# Refining an antibody against a plasmid stabilization protein

The starting design is an antibody Fv modelled against the largely helical face of a plasmid stabilization protein from an unclassified Bacteroidota bacterium. All structures and binding effects here are computed, not observed.

Target: MEYQITISKRAEKRIDDIFEYLEQKWPNKVKEDFKIKLLKQVDFLRQNPHMFPVSQVKDGLRKCLITKHNALYYRIKEQEVEIITIHDTRQNPKTLIL

Starting design: VH: DVQLKQSGSSLVQPSQSLSVTCTVSGFSLSDSKIHWVRQSPGKGLEWLGVIYKKGKTRYNAAFISRLSITKDNSKSQVFFKMNSLQARDTAIYYCAREEPPSMYGYTIDYWGQGTSVTVSS VL: DIQVTQTPSSLSASLGGKVTITCKTSQDIEDFVAWYQHKPGKGPRLLIHYANKLQPGIPSRFSGSGSGRDYSFSISNLEPEDIATYYCLQEIEPKTFGGGTKLEIK

This is the structural model for those sequences.
């Protein structure tokens, strides 16, 4: 049984910002590879959201790497996964606003 | 209601330019990407290019030398221009929206009604 | 560029029957495939995206399946309104359509 995925407005905006950055600064293949990896990880969250580690940033959050440079932060409620934000893993964790 | 309304049909002479205006409603151009696709006799549907939310474009390599897509967010309009038309460019040209981010993918969901373009001598 | 081979190019089937259309791609497209219905005088209509996700408002007699390089689209319980041309689209840029399948119902 799959979990239902919801996404916060903050996470939507950060995902949009990443796509815009990649579209502006990188070859198209880089943006397409990110798209593929993002949806692949979301598929894993639908099937088994407990497979990824708990976050050390805040209780109740889990961390799912999309790339070595980007991570999804999410929480699980019953049969729902709420994607809260995405964060560049190269940035200081203290800049993560939840 | 999401709608994409295109300017009307054209008869174009060889080597002339095609211009099509796509006027959108029910969503903001600043939040969406607009693709252009054509359907030619015998060849089916062919992707031509995309204009991104912030105005950057990507074109099908076969058309990049003669294709220009621009937009005006305040008028909710996207402008398609193709130069140096030849008989093989006779087709129906469509604008289409790529839906806002979805955790089930990013796909082209709503299409304009099409603009029929005939290139004749 | 990713090439898409859609088969068959045309189909004839009976009301109430079932048809299946396939698209094969030159490389793995990770389920980034959509299926469209196209009728003369109108823009294409999105039926299925992400290989098997039915668009809201589309009847469940439309279905999609497949993975990797091999994808299928089926219509069951065919109705007269299903007369159309059907296309698959691989959605990794630059995007590529299949050649289309004309469906006729006898």

Antibody residues carry H: (heavy chain) or L: (light chain) and are numbered sequentially along each chain. Target residues have no prefix.

CDR-H1 and CDR-H2 face the acidic residues D16, E20 and E23 on one target helix. CDR-H3 reaches a hydrophobic patch between the helices and strands, while the light chain lies along the helix running from K31 to D43. Each candidate is built from, and compared with, the best design so far, called the incumbent.

## H:K33R + H:Y52R

H:K33 forms a salt bridge with E23, while H:Y52 rests against E23 and hydrogen-bonds to K31. When you put both arginines into the binder, predicted affinity roughly holds, and the incumbent stays. Both pair with E23, and H:R33 also reaches D16. However, both lie near the positive K31, and H:R58 loses hydrogen bonds, so gains and losses may cancel.

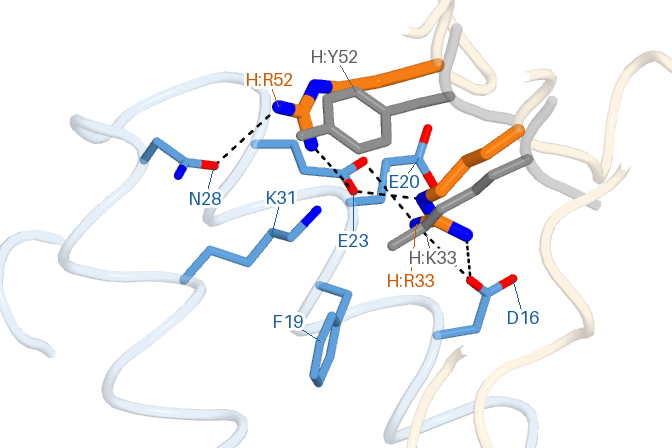
H:K33R + H:Y52R near D16, E23 and K31, with old side chains gray, new ones orange and target residues blue. Throughout, dashed lines are the polar contacts of just the one model drawn; the text follows the consensus of the predictions, so the two can differ.

## L:E93G

L:E93, in CDR-L3, forms a salt bridge with K31 and contacts E32, partly through a backbone hydrogen bond. Against the target, L:E93G makes for a far worse predicted binder, with no reliable placement. Glycine gives up the salt bridge and may loosen the loop.

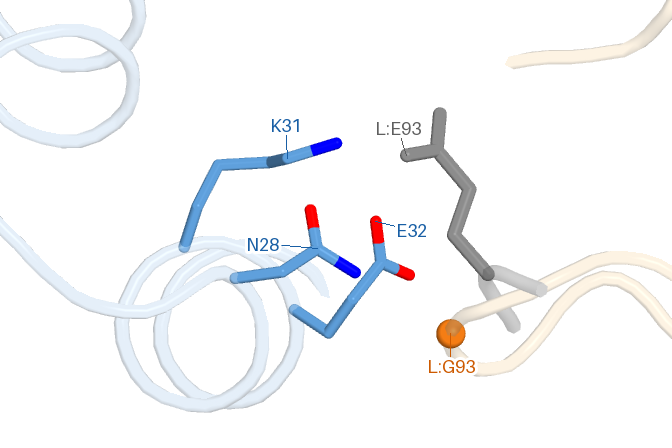
L:E93G overlaid on the incumbent's pose, near N28, K31 and E32.

## H:P101K + L:E93D

H:P101, in CDR-H3, lies against D16, and L:E93 pairs with K31. With both replacements in place, the binder is predicted to fall far short of the incumbent, and its position is uncertain. Aspartate keeps the charge but may be too short, though the lysine could equally be responsible.

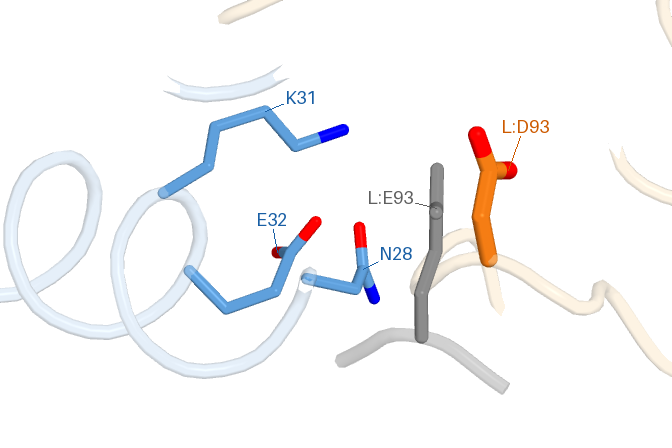
L:E93D near N28, K31 and E32.

## L:E93Q

This candidate exchanges the acid facing K31 for an amide of similar size. When you put L:E93Q into the binder, predicted affinity falls sharply, and no dependable complex emerges. Since length is preserved, the negative charge probably matters, despite the nearby acidic E32.

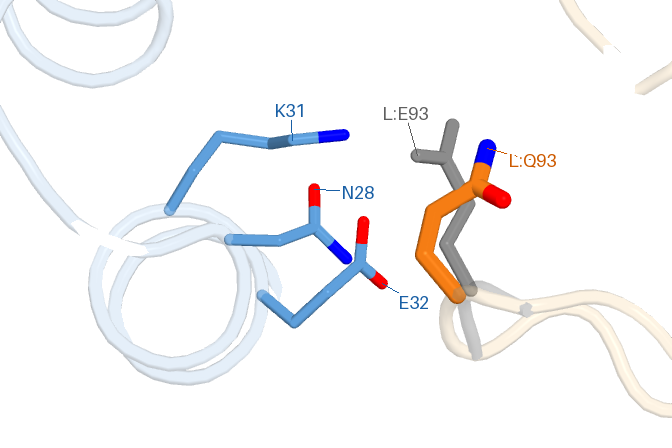
L:E93Q overlaid on the incumbent's pose, near N28, K31 and E32.

## H:M103D

H:M103, in CDR-H3, nestles among I5, I7, V42 and I83, and its backbone hydrogen-bonds to R46. Against the target, H:M103D makes for a much poorer predicted binder that cannot be placed with confidence. Burying a charge in this hydrophobic pocket would strip away its water with little in return.

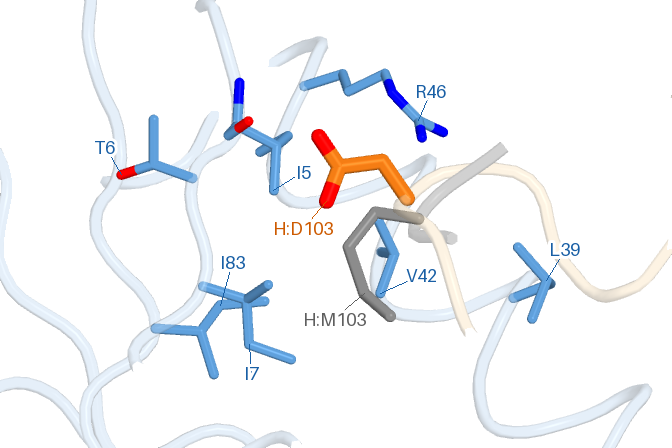
H:M103D overlaid on the incumbent's pose, near I5, I7, V42 and I83.

## H:K56N

H:K56, in CDR-H2, hydrogen-bonds to the backbone of E23. With H:K56N in place, the binder is predicted to outbind the incumbent, and the replacement is carried forward. Asparagine makes the same bond, so the contacts do not explain the gain. A shorter side chain may cost less to immobilize.

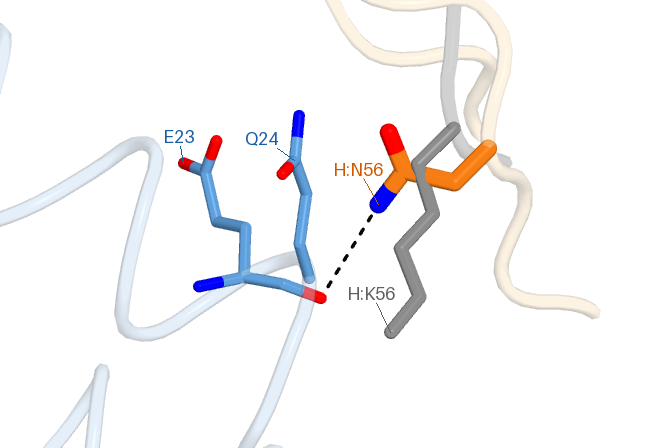
H:K56N near E23 and Q24.

## H:Y106D + L:Y50W

H:Y106 lies against F19, K35 and L39, while L:Y50, in CDR-L2, touches L39 and hydrogen-bonds to D43. When you put this pair into the binder, computed affinity drops steeply, leaving no trustworthy pose. Losing the heavy-chain ring or the light-chain hydroxyl could each account for it.

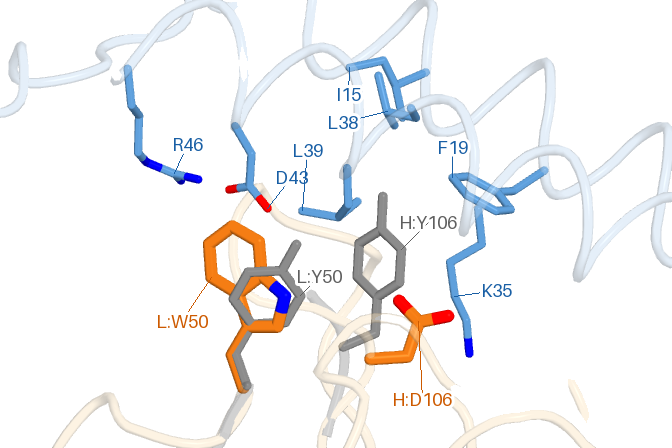
H:Y106D + L:Y50W overlaid on the incumbent's pose, near F19, L39 and D43.

## L:F32Y + L:I92R

L:F32, in CDR-L1, covers K35, I36 and L39, and L:I92 leans on E32. Against the target, these replacements make for a far weaker predicted binder with an uncertain position. Both add polar groups to close-fitting surfaces, but their effects cannot be separated.

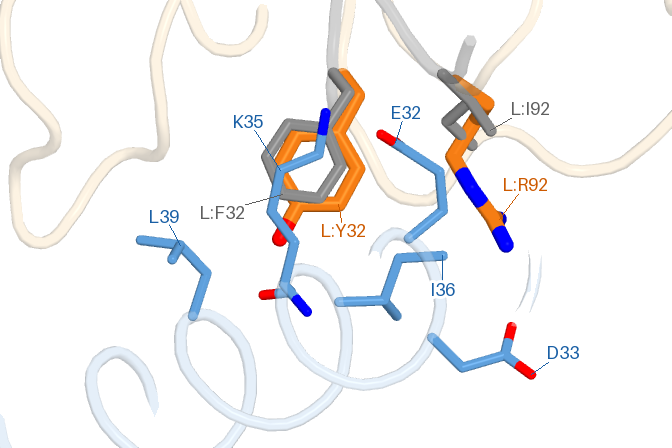
L:F32Y + L:I92R overlaid on the incumbent's pose, near E32, K35, I36 and L39.

## H:Y52N

H:Y52 spans the gap from E23 to K31. With H:Y52N in place, the binder is expected to underperform the incumbent badly, and no firm pose is found. Asparagine is polar but probably lacks the reach that tyrosine and arginine share.

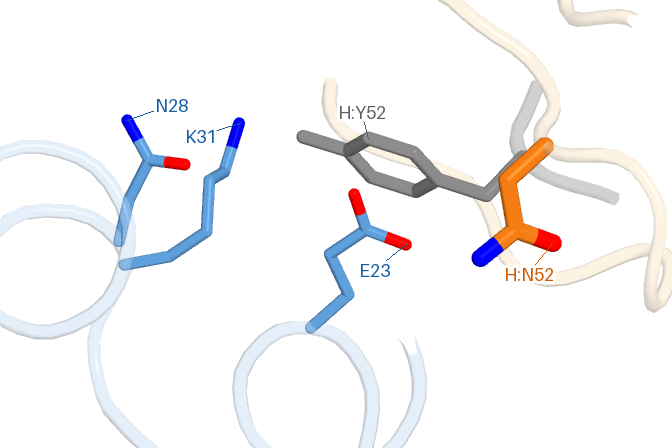
H:Y52N overlaid on the incumbent's pose, near E23, N28 and K31.

## H:Y52V + H:G105P

H:Y52 contacts E23 and K31, while H:G105 only grazes L39. When you put valine and proline here, predicted affinity plunges and the placement becomes unreliable. Valine is short and has no hydrogen-bonding tip, and proline could distort CDR-H3. Either might be the cause.

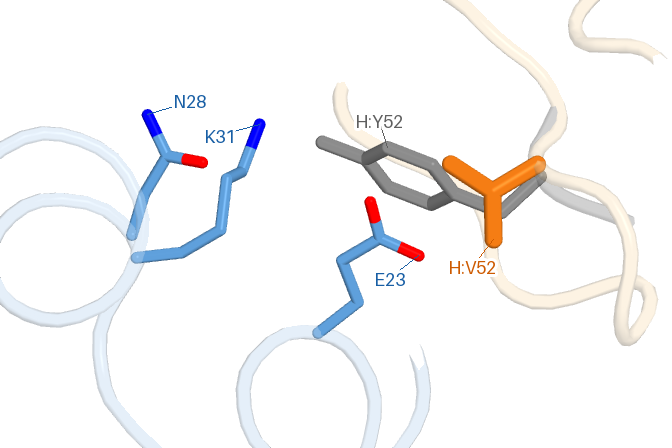
H:Y52V overlaid on the incumbent's pose, near E23, N28 and K31.

## L:P94E

L:P94 makes only glancing contact with N28. Against the target, L:P94E makes for a much worse predicted binder. The glutamate finds no lasting partner, the pose shifts, and H:Y52 and H:N56 lose their hydrogen bonds. Proline may serve mainly to hold CDR-L3 in shape.

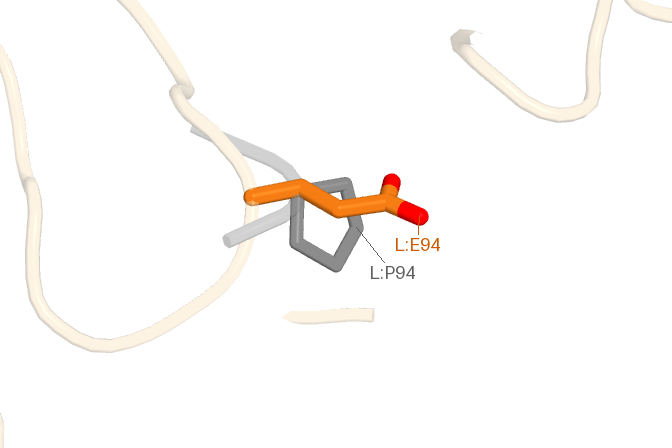
L:P94E with the earlier binder laid onto the candidate's pose and no target residue close enough to draw.

## H:P101I + H:Y106W

In the incumbent, H:P101 just brushes D16, and H:Y106 rests on F19, K35 and L39. With both replacements in place, the binder is predicted to outbind the incumbent, and both join H:K56N going forward.

Isoleucine reaches I15, D16 and F19, while tryptophan keeps the tyrosine's partners. H:M103 now also touches I15, and H:Y104 gains contact with I5, including a hydrogen bond to its backbone, although L:E91 loses its bond to K35. Fuller coverage of the hydrophobic patch is a plausible reason, but neither replacement can be credited alone.

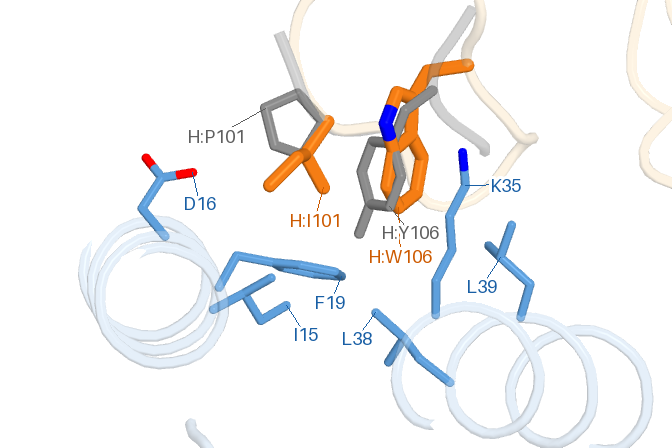
H:P101I + H:Y106W near I15, D16, F19, K35 and L39.

## H:Y104K

H:Y104 sits against I5 and R46 and hydrogen-bonds to the I5 backbone. When you put H:Y104K into the binder, modelled affinity falls heavily. Lysine loses I5 and scarcely meets R46, and H:M103 slips from I15. A flexible, positive side chain probably substitutes poorly for a ring beside arginine.

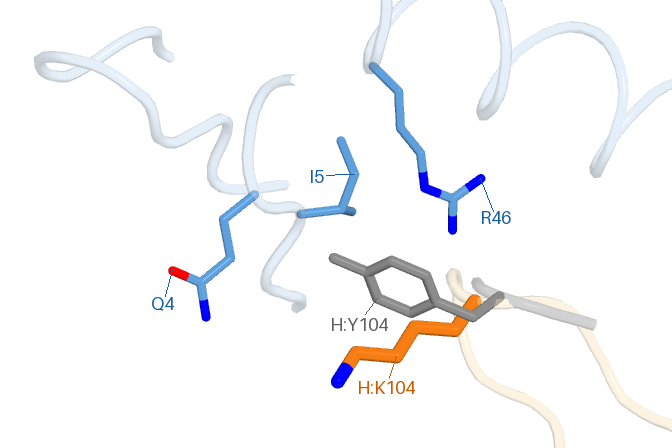
H:Y104K near Q4, I5 and R46.

## H:G105A + L:E30K

H:G105 skims L39, while L:E30 touches I36 and forms a salt bridge with K40. Against the target, this pair makes for a far worse predicted binder. Lysine keeps I36 but loses the salt bridge, alanine makes no steady contact, and H:I101 comes away from I15, D16 and F19. The charge reversal, a disturbed CDR-H3 or both may be responsible.

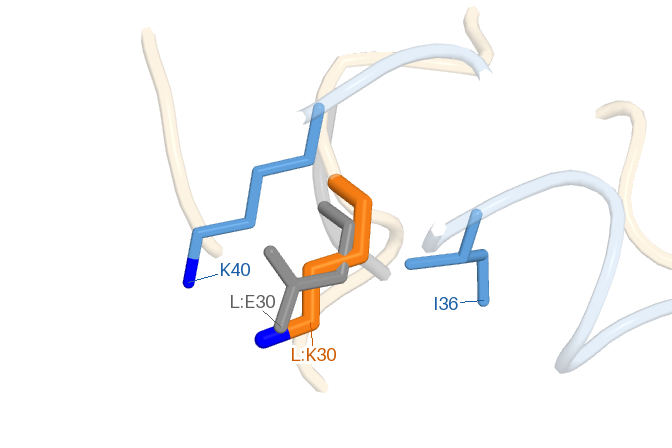
L:E30K near I36 and K40.

## H:I101V + L:E93Y

H:I101 contacts I15, D16 and F19, while L:E93 pairs with K31, touches E32 and makes a backbone hydrogen bond to N28. With these replacements in place, the binder is predicted to trail the incumbent by a wide margin and has no credible pose. Losing the glutamate fits the earlier results, so valine's own effect remains unknown.

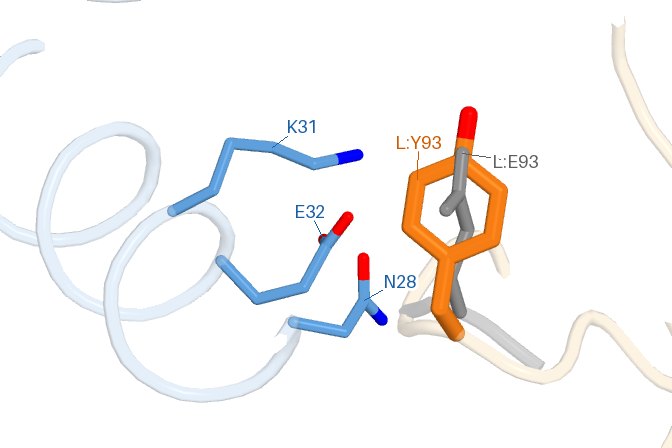
L:E93Y overlaid on the incumbent's pose, near N28, K31 and E32.

## H:M103D + H:W106D

H:M103 fills the pocket, now including I15 and L38, and H:W106 covers F19, K35 and L39. When you put aspartate at both positions, predicted affinity collapses, along with confidence in the pose. H:M103D was already damaging alone, and removing the ring probably sacrifices more hydrophobic contact.

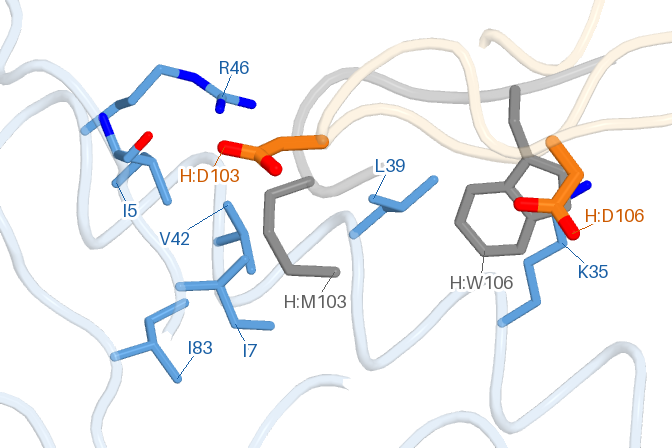
H:M103D + H:W106D overlaid on the incumbent's pose, near I5, I7, L39 and V42.

## H:K53Y

H:K53 forms a salt bridge with D16. Against the target, H:K53Y makes for a much weaker predicted binder whose placement is unresolved. This acidic stretch of helix seems to need a positive partner, which tyrosine cannot supply.

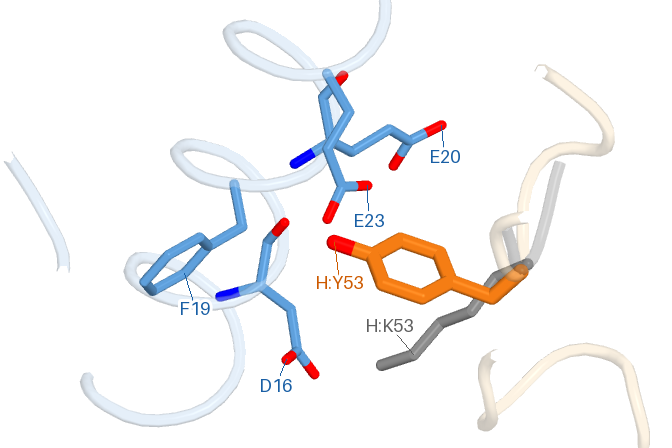
H:K53Y overlaid on the incumbent's pose, near D16, E20 and E23.

## H:Y52F

This candidate keeps the ring resting on E23 but removes the hydroxyl that can bond to K31. With H:Y52F in place, the binder is expected to rank far below the incumbent, with no reliable pose. Together with the other variants here, this suggests a need for both length and a hydrogen-bonding tip.

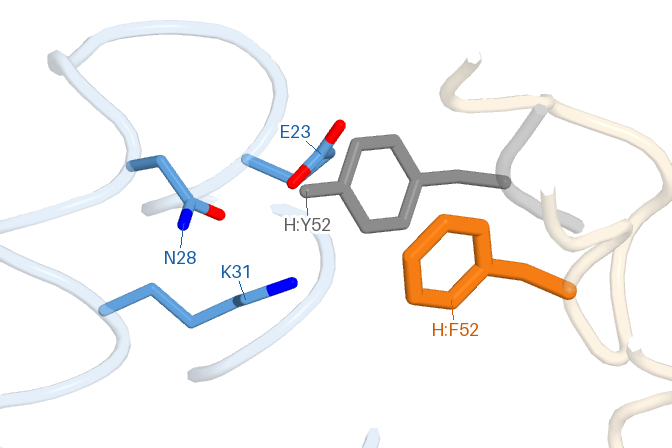
H:Y52F near E23, N28 and K31.

## The resulting design

The best design carries H:K56N + H:P101I + H:Y106W. It is predicted to bind far better than the starting design, and its interface is modelled with confidence.

Final design: VH: DVQLKQSGSSLVQPSQSLSVTCTVSGFSLSDSKIHWVRQSPGKGLEWLGVIYKKGNTRYNAAFISRLSITKDNSKSQVFFKMNSLQARDTAIYYCAREEPISMYGWTIDYWGQGTSVTVSS VL: DIQVTQTPSSLSASLGGKVTITCKTSQDIEDFVAWYQHKPGKGPRLLIHYANKLQPGIPSRFSGSGSGRDYSFSISNLEPEDIATYYCLQEIEPKTFGGGTKLEIK

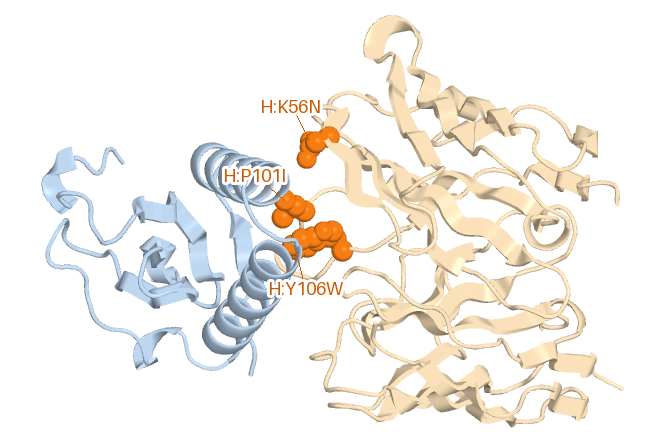
The whole final complex, with the target pale blue, the binder pale orange and the changed side chains as orange spheres.

## What this target wants from a binder

The predictions favor a hydrophobic CDR-H3 core. H:M103 fills the pocket around I5, I7, V42 and I83, the H:Y104 ring lies against I5 and R46, and H:I101 and H:W106 together cover I15, F19 and L39. L:F32 and L:Y50 extend that contact along the helix.

Around this core, they favor matched charges: H:K33 with E23, H:K53 with D16, L:E93 with K31 and, less certainly, L:E30 with K40. H:52 suits a long side chain with a polar tip, H:56 prefers asparagine to lysine, and L:94 does better as proline than glutamate.

The changes to avoid, by these predictions, are putting charges into the core, removing salt-bridge partners and trimming polar tips. Even replacements as mild as L:E93Q and H:Y52F carry a large predicted cost.